# Editing a nanobody against the antirestriction protein ArdC

Target, ArdC from Litorivivens: MIRHFVLLKWNQTLSEEQLTTFNAAYAALPEQVTSIRNIAHGPDKQFYPGNYDYVLMLDFDNKADLDDYVASPAHAELLEKVVGPFLEGWAIAQIEI

Starting nanobody, numbered sequentially rather than by an antibody scheme: QVQLVESGGGLVQAGGSLRLSCAASGSIDKIVRQGWYRQAPGKERELVAAIISDGSTNYADSVKGRFTISRDNAKNTVYLQMNSLKPEDTAVYYCNFKVIIRRGGLLFLGNYWGKGTPVTVSS

Predicted complex (target, then binder):
């Protein structure tokens, strides 16, 4: 199983409404991309300096299923219209579990 | 590979105007955000103006009412109209594109910076 991590850094302070929109968009991903086995997402707790602002974790059976997500319209919508415009930076990683 | 080319900088008298341009070359699937930043000597780079995919704009307080960001999506080009220039606007101006890149059918975020164009405003 492949665990995919996404860490996001915002370019501005987000409103409660914007965060609610982002939370809802991520929560809807498993219905749009059926290869997603597990999901966790949300604003970072800001426990330490240098933390990112938001975290997404997705599990897939294999790399091919991850690639299907990365190529998907759901992913493109997130990048272009939902979160991408508000990003200062991001990081991604994958591990085998 | 995406490359950004700025133009339109130079020397101008206070109260004058300049128009900066930044064109992207290379393969871009979509542009999600374009921005202008500036860095004066000894200072951190700061946002001047940004425009996102829906056309919404954001400006630094120090330039509101004087600077206007605009774009030409067909040319992958962003502009900064700089009016009523002041000596404190003297800086190197950088354009930034946040984009979606398609490689082998896969979509990734890309973040690209121009090399900068100097602007000097003399009194």
């Amino acid at each position: 199983m492949i665990r995919h991590f996404v860490l996001l850094k915002w370019n501005q302070t987000l409103s409660e409404e914007q965060l609610t929109t982002f939370n809802a968009a991520y929560a809807a991903l498993p219905e749009q991309v059926t290869s997603i086995r597990n999901i966790a997402h949300g604003p970072d707790k800001q426990f330490y300096p240098g933390n990112y602002d938001y975290v997404l974790m997705l599990d897939f059976d294999n790399k091919a299923d991850l690639d299907d997500y990365v190529a998907s319209p759901a992913h493109a919508e997130l990048l272009e219209k939902v979160v991408g415009p508000f990003l200062e930076g991001w990081a991604i990683a994958q591990i085998e579990i | 590979q995406v490359q950004l080319v700025e133009s339109g900088g130079g020397l101008v008298q206070a109260g004058g105007s300049l128009r900066l341009s930044c064109a992207a070359s290379g393969s871009i699937d979509k542009i999600v955000r374009q921005g202008w930043y500036r860095q004066a000597p000894g200072k951190e780079r700061e946002l001047v103006a940004a425009i996102i995919s829906d056309g919404s704009t954001n400006y630094a307080d120090s330039v509101k009412g004087r600077f206007t960001i605009s774009r030409d999506n067909a040319k992958n080009t962003v502009y900064l109209q700089m009016n009523s220039l002041k000596p404190e606007d003297t800086a190197v101006y950088y354009c930034n594109f946040k984009v979606i890149i398609r490689r082998g059918g896969l979509l990734f975020l890309g973040n690209y910076w121009g090399k900068g164009t100097p602007v000097t405003v003399s009194s």

All structures and changes in binding described here were predicted by computation, and none was measured.

1. The edit G105I put a branched side chain on a glycine in the binder's CDR3 loop that only grazed target A71. The modelled interface deteriorated, and the starting design remained the parent. The variant could not be placed reliably on the target, but the loop may have needed glycine's backbone freedom.

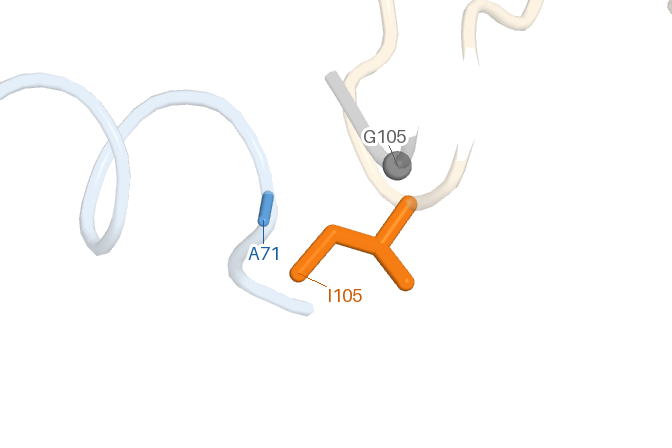
G105I beside target A71, with the old residue in gray, the new one in orange and target residues in blue. These views use one predicted model apiece and draw its polar contacts as dashes; the description keeps to bonds found in a majority of the models.

2. R33F changed a CDR1 arginine that brushed target N11 and P85, while L106W enlarged a CDR3 leucine resting on target D67, V70 and A71. The result was a large predicted loss. No dependable pose emerged; tryptophan may have been too bulky, though either edit could have been responsible.

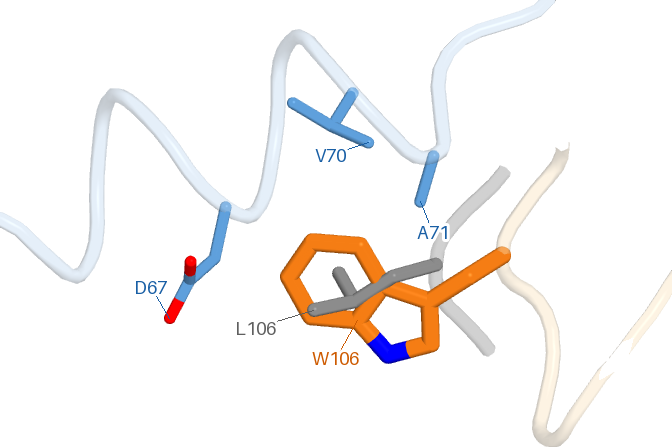
L106W with target D67, V70 and A71.

3. I100V, F108I and L109V made three CDR3 side chains smaller. I100 had lain against target L79 and E80, F108 against V70, and L109 against L79 and W90. The combination was predicted to be strongly deleterious. Its binding geometry was uncertain, but the smaller residues may have left this hydrophobic surface poorly covered.

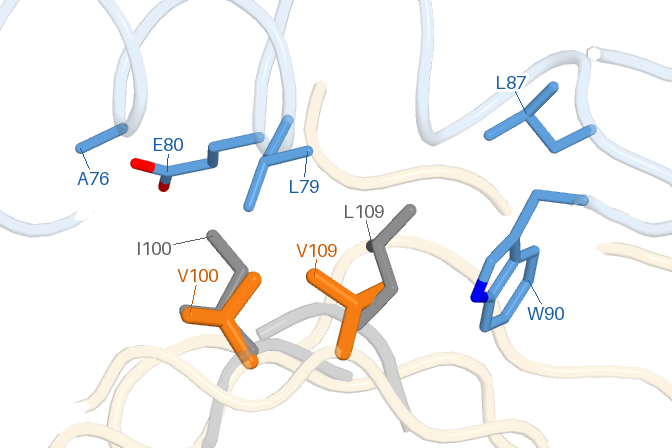
L109V and I100V, overlaid on the parent's pose, with target A76, L79, E80, L87 and W90.

4. This variant combined V32L, at a CDR1 contact with target G84, with L106Y, beside target D67, V70 and A71, and L109D, over target L79 and W90. The modelled interface deteriorated sharply. New contacts could not be assigned, although burying a charged aspartate against hydrophobic residues was a plausible cost.

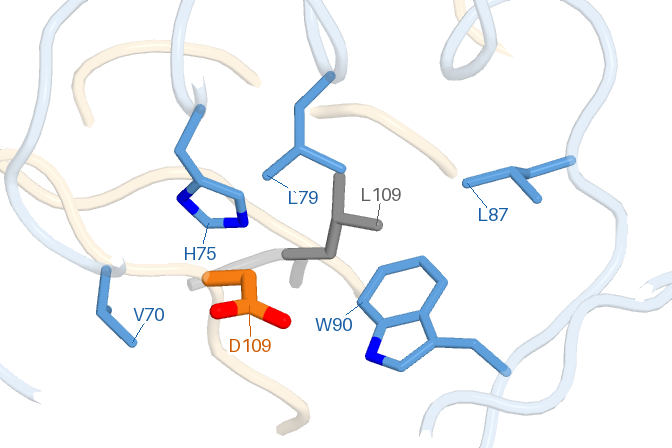
L109D among target V70, H75, L79, L87 and W90.

5. N111D exchanged an amide for a carboxylate at a CDR3 position that leaned on target W90. It was predicted to be beneficial, and the variant became the parent. D111 still touched W90, so the contacts did not explain the gain. With the shape nearly unchanged, an electrostatic effect seemed possible.

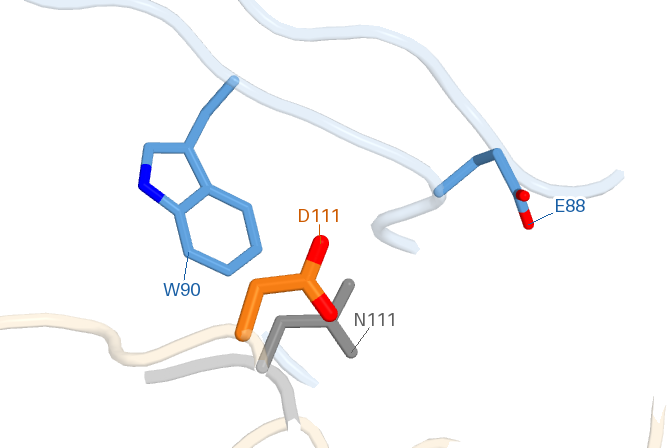
N111D near target E88 and W90.

6. I100H and F108Y added polar groups where binder I100 had met target L79 and E80 and binder F108 had met target V70. The pair was predicted to destabilize the complex. No trustworthy pose was found; either new group might have shed water without gaining a hydrogen-bond partner.

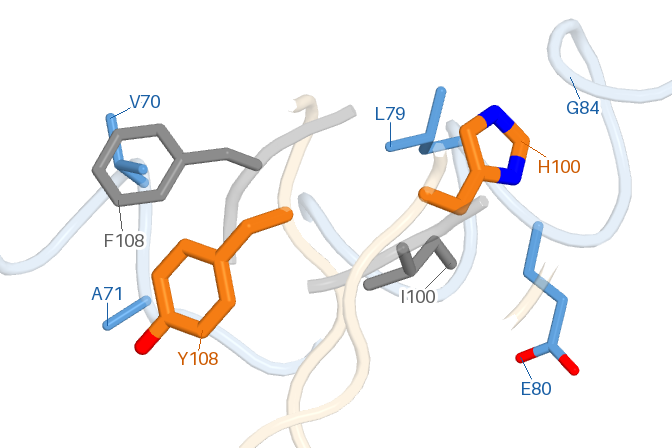
I100H and F108Y with target V70, A71, L79, E80 and G84.

7. G105L, L106V and D111Y came together. The glycine had skimmed target A71, the leucine had covered target D67, V70 and A71, and the aspartate had touched target W90. A large predicted loss followed, with no reliable placement. A stiffer loop, reduced packing or removal of the recently added charge could each have contributed.

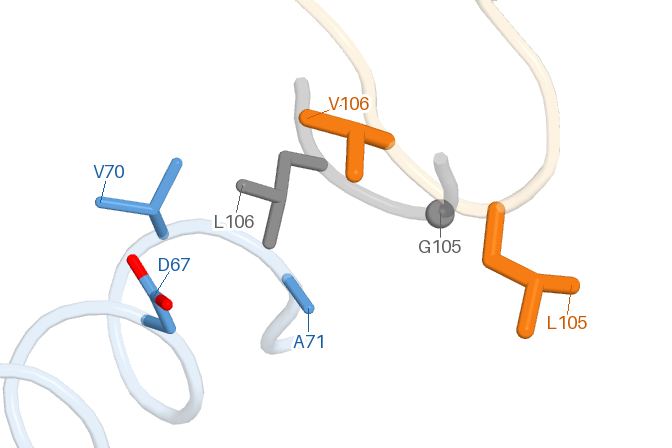
L106V and G105L, superimposed on the parent's pose, with target D67, V70 and A71.

8. F108P replaced the CDR3 phenylalanine that sat against target V70. This single edit was predicted to destabilize the complex severely, and the pose was unresolved. Proline removes the aromatic ring and constrains the backbone, which may have disturbed the neighbouring main-chain hydrogen bond between binder L107 and target V70.

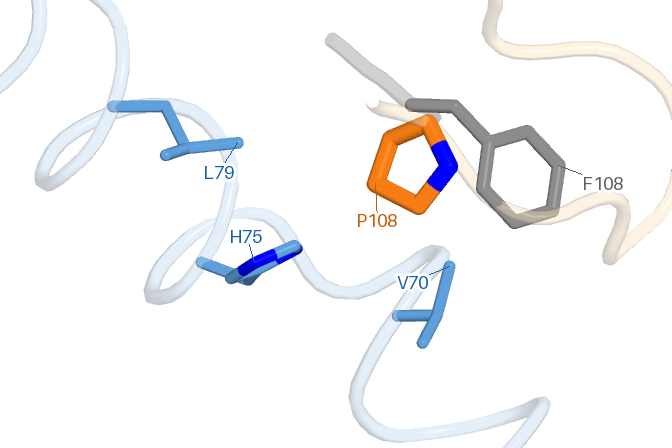
F108P near target V70, H75 and L79.

9. V32I, L109E and G110F altered both CDR1 and CDR3. In the parent, V32 contacted target G84 and P85, L109 lay on target L79 and W90, and G110 scarcely reached W90. The modelled interface deteriorated greatly, leaving no credible pose. Charge at binder position 109 was again a suspect, though not an isolated one.

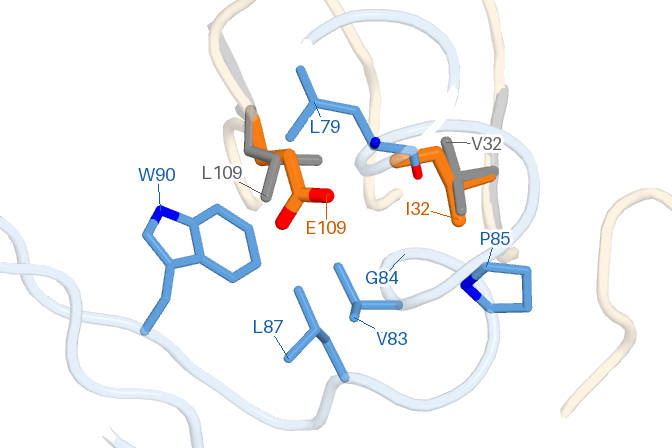
L109E and V32I, overlaid on the parent's pose, with target L79, V83, G84, P85, L87 and W90.

10. K30R changed a CDR1 lysine that formed a salt bridge with target E80. Alongside it, L107N replaced a leucine that touched target A76 and shared a main-chain hydrogen bond with V70. The modelled interface improved, and both edits were carried forward. R30 kept the salt bridge, while N107 kept the main-chain bond and added hydrogen bonds to the target backbone at V70 and A71. Binder R33 also gained one to the backbone of target L87. These polar contacts may have outweighed the lost packing, but neither edit could be credited alone.

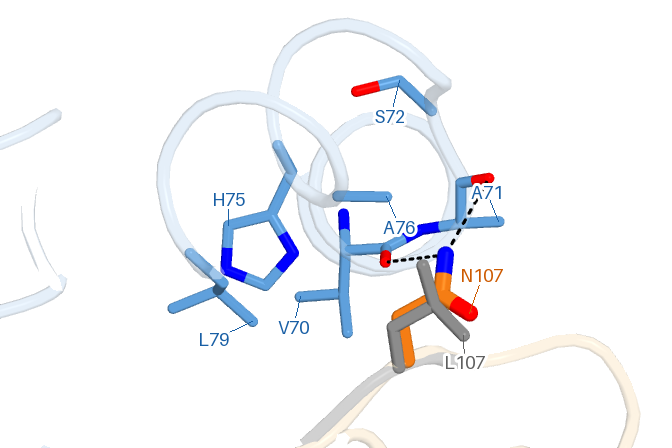
L107N with target V70, A71, S72, H75, A76 and L79.

11. L109W enlarged the binder leucine on target L79 and W90, and G110R added a long, charged side chain where glycine had hardly touched W90. Together they were predicted to be highly deleterious. The complex could not be modelled with confidence, so crowding was only a possible explanation.

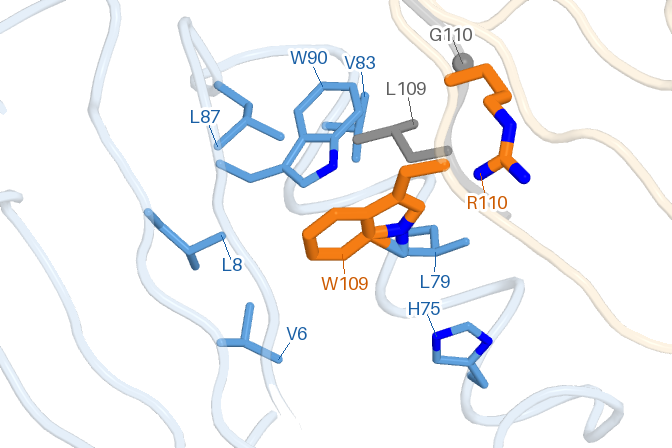
L109W and G110R among target V6, L8, H75, L79, V83, L87 and W90.

12. I31T in CDR1 and G105L in CDR3 changed residues in marginal contact with target E80 and A71, respectively. The outcome was a predicted loss. Both new residues stayed peripheral, but binder I100 lost its contact with E80 and N107 lost its hydrogen bond to A71. Edits at the rim may therefore have shifted more closely engaged residues.

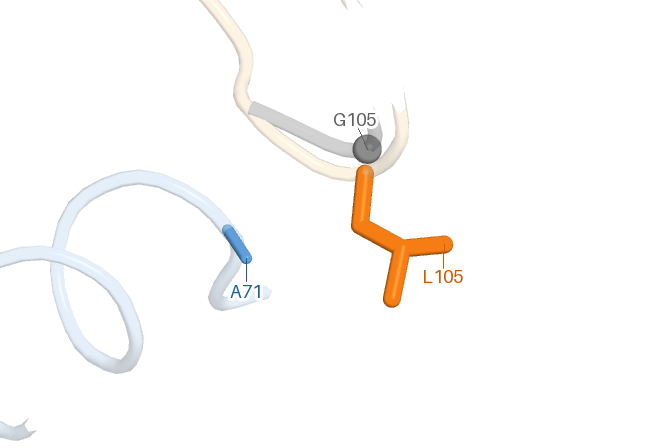
G105L next to target A71.

13. L109N substituted a polar residue of similar size for the binder leucine lying across target L79 and W90. The modelled interface deteriorated badly, and no dependable pose remained. Because this edit came alone, it suggested that position 109 needed a hydrophobic side chain and that even uncharged polarity was costly.

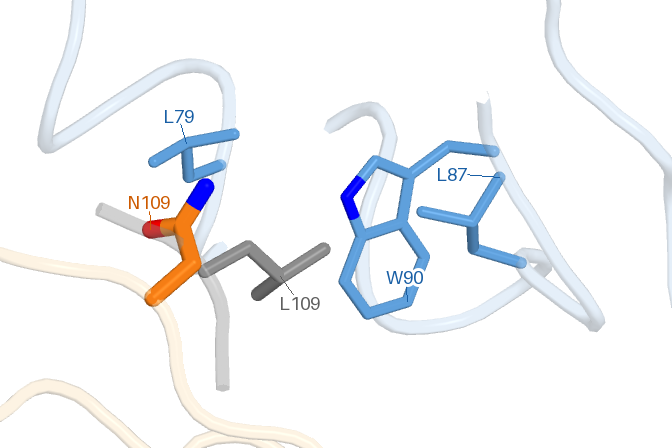
L109N, set onto the parent's pose, with target L79, L87 and W90.

14. This variant carried R33S and Q34E in CDR1, plus N107I. R33 had touched target P85 and hydrogen-bonded to the backbone of P85 and L87, Q34 had no persistent contact, and N107 had bonded to the backbone of target V70 and A71. A large predicted gain made this the new parent. I107 retained the main-chain bond to V70, settled against target A71 and A76, and made a backbone hydrogen bond to target H75. S33 only brushed P85, E34 remained unengaged, and binder L106 lost contact with A71. Elsewhere, binder R30 gained packing against target E80, framework Y37 met target N11, and framework R45 formed a salt bridge with target E88. A closer fit to the target's helices and broader framework contact may both have helped, though the edits' shares were not separable.

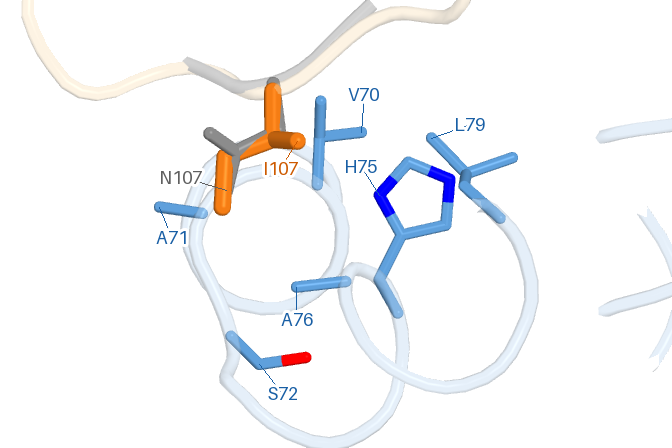
N107I with target V70, A71, S72, H75, A76 and L79.

15. K98R changed a CDR3 lysine that ran along target L87, E88 and W90 and hydrogen-bonded to the E88 backbone. The edit was predicted to be deleterious. R98 still touched L87 and W90 but bonded instead to the backbone of target G84 and L87. Binder Y37 lost contact with E88, while I52 gained contact with target F86. Arginine's broader tip apparently disrupted the arrangement around E88 despite preserving the charge.

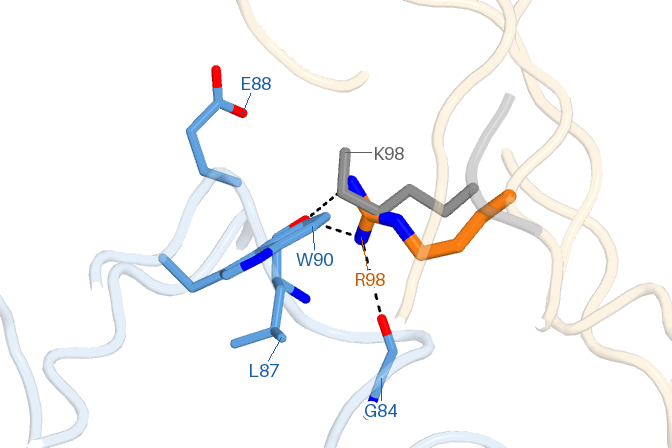
K98R beside target G84, L87, E88 and W90.

16. I107L restored the starting leucine where isoleucine had touched target A71 and A76 and made backbone hydrogen bonds with V70 and H75. It was predicted to destabilize the complex greatly. L107 kept the V70 bond and A76 contact but lost A71 and H75, and a new hydrogen bond from binder N58 to target Q12 did not compensate. Since these residues are isomers, isoleucine's branching next to the backbone probably suited the site better.

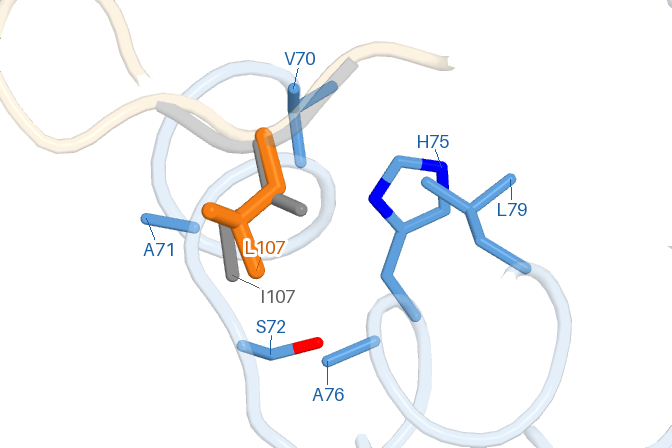
I107L with target V70, A71, S72, H75, A76 and L79.

17. R30N replaced the binder arginine that lay against target E80 in a salt bridge, and L109F enlarged the leucine on target L79 and W90. The modelled interface deteriorated. N30 had no lasting contact, whereas F109 kept leucine's partners and also reached target V83, G84 and L87. Binder K98 lost contact with L87. The missing salt bridge or displacement of K98 may have outweighed the wider packing, leaving phenylalanine's own effect unknown.

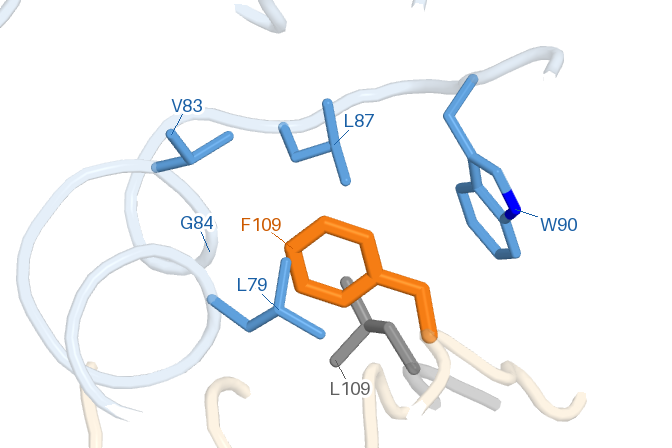
L109F among target L79, V83, G84, L87 and W90.

The best design was variant 14, which differed from the start by K30R, R33S, Q34E, L107I and N111D. It represented a large predicted gain over the starting nanobody, with a confidently modelled interface.

Final nanobody: QVQLVESGGGLVQAGGSLRLSCAASGSIDRIVSEGWYRQAPGKERELVAAIISDGSTNYADSVKGRFTISRDNAKNTVYLQMNSLKPEDTAVYYCNFKVIIRRGGLIFLGDYWGKGTPVTVSS

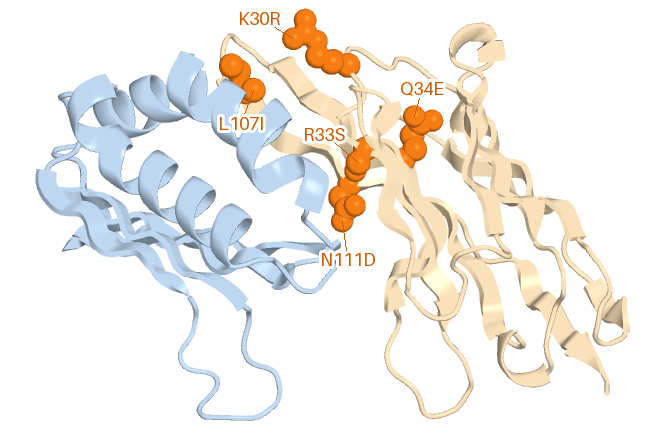
The whole final complex, with the target in pale blue, the binder in pale orange and side chains that differ from the start as orange spheres.

Overall, the predictions favored a hydrophobic CDR3 surface across the target's helices: binder L106 on target D67 and V70, I107 on A71 and A76, F108 on V70, I100 on E80, and L109 on L79 and the strand residue W90. Single edits gave the clearest support to isoleucine over leucine at 107, phenylalanine over proline at 108, and leucine over asparagine at 109.

Around that core, they favored lysine at binder position 98 along target L87, E88 and W90, and aspartate at 111. The preferred model also had salt bridges from binder R30 to target E80 and from R45 to E88, with binder V32 and I52 against target P85, and Y37 and L47 against N11. The framework contacts were never tested by direct edits.

The predictions argued against polarity at binder position 109, proline at 108, and bulky replacements for G105. They also cautioned against treating similar residues as interchangeable, since both K98R and I107L brought predicted losses.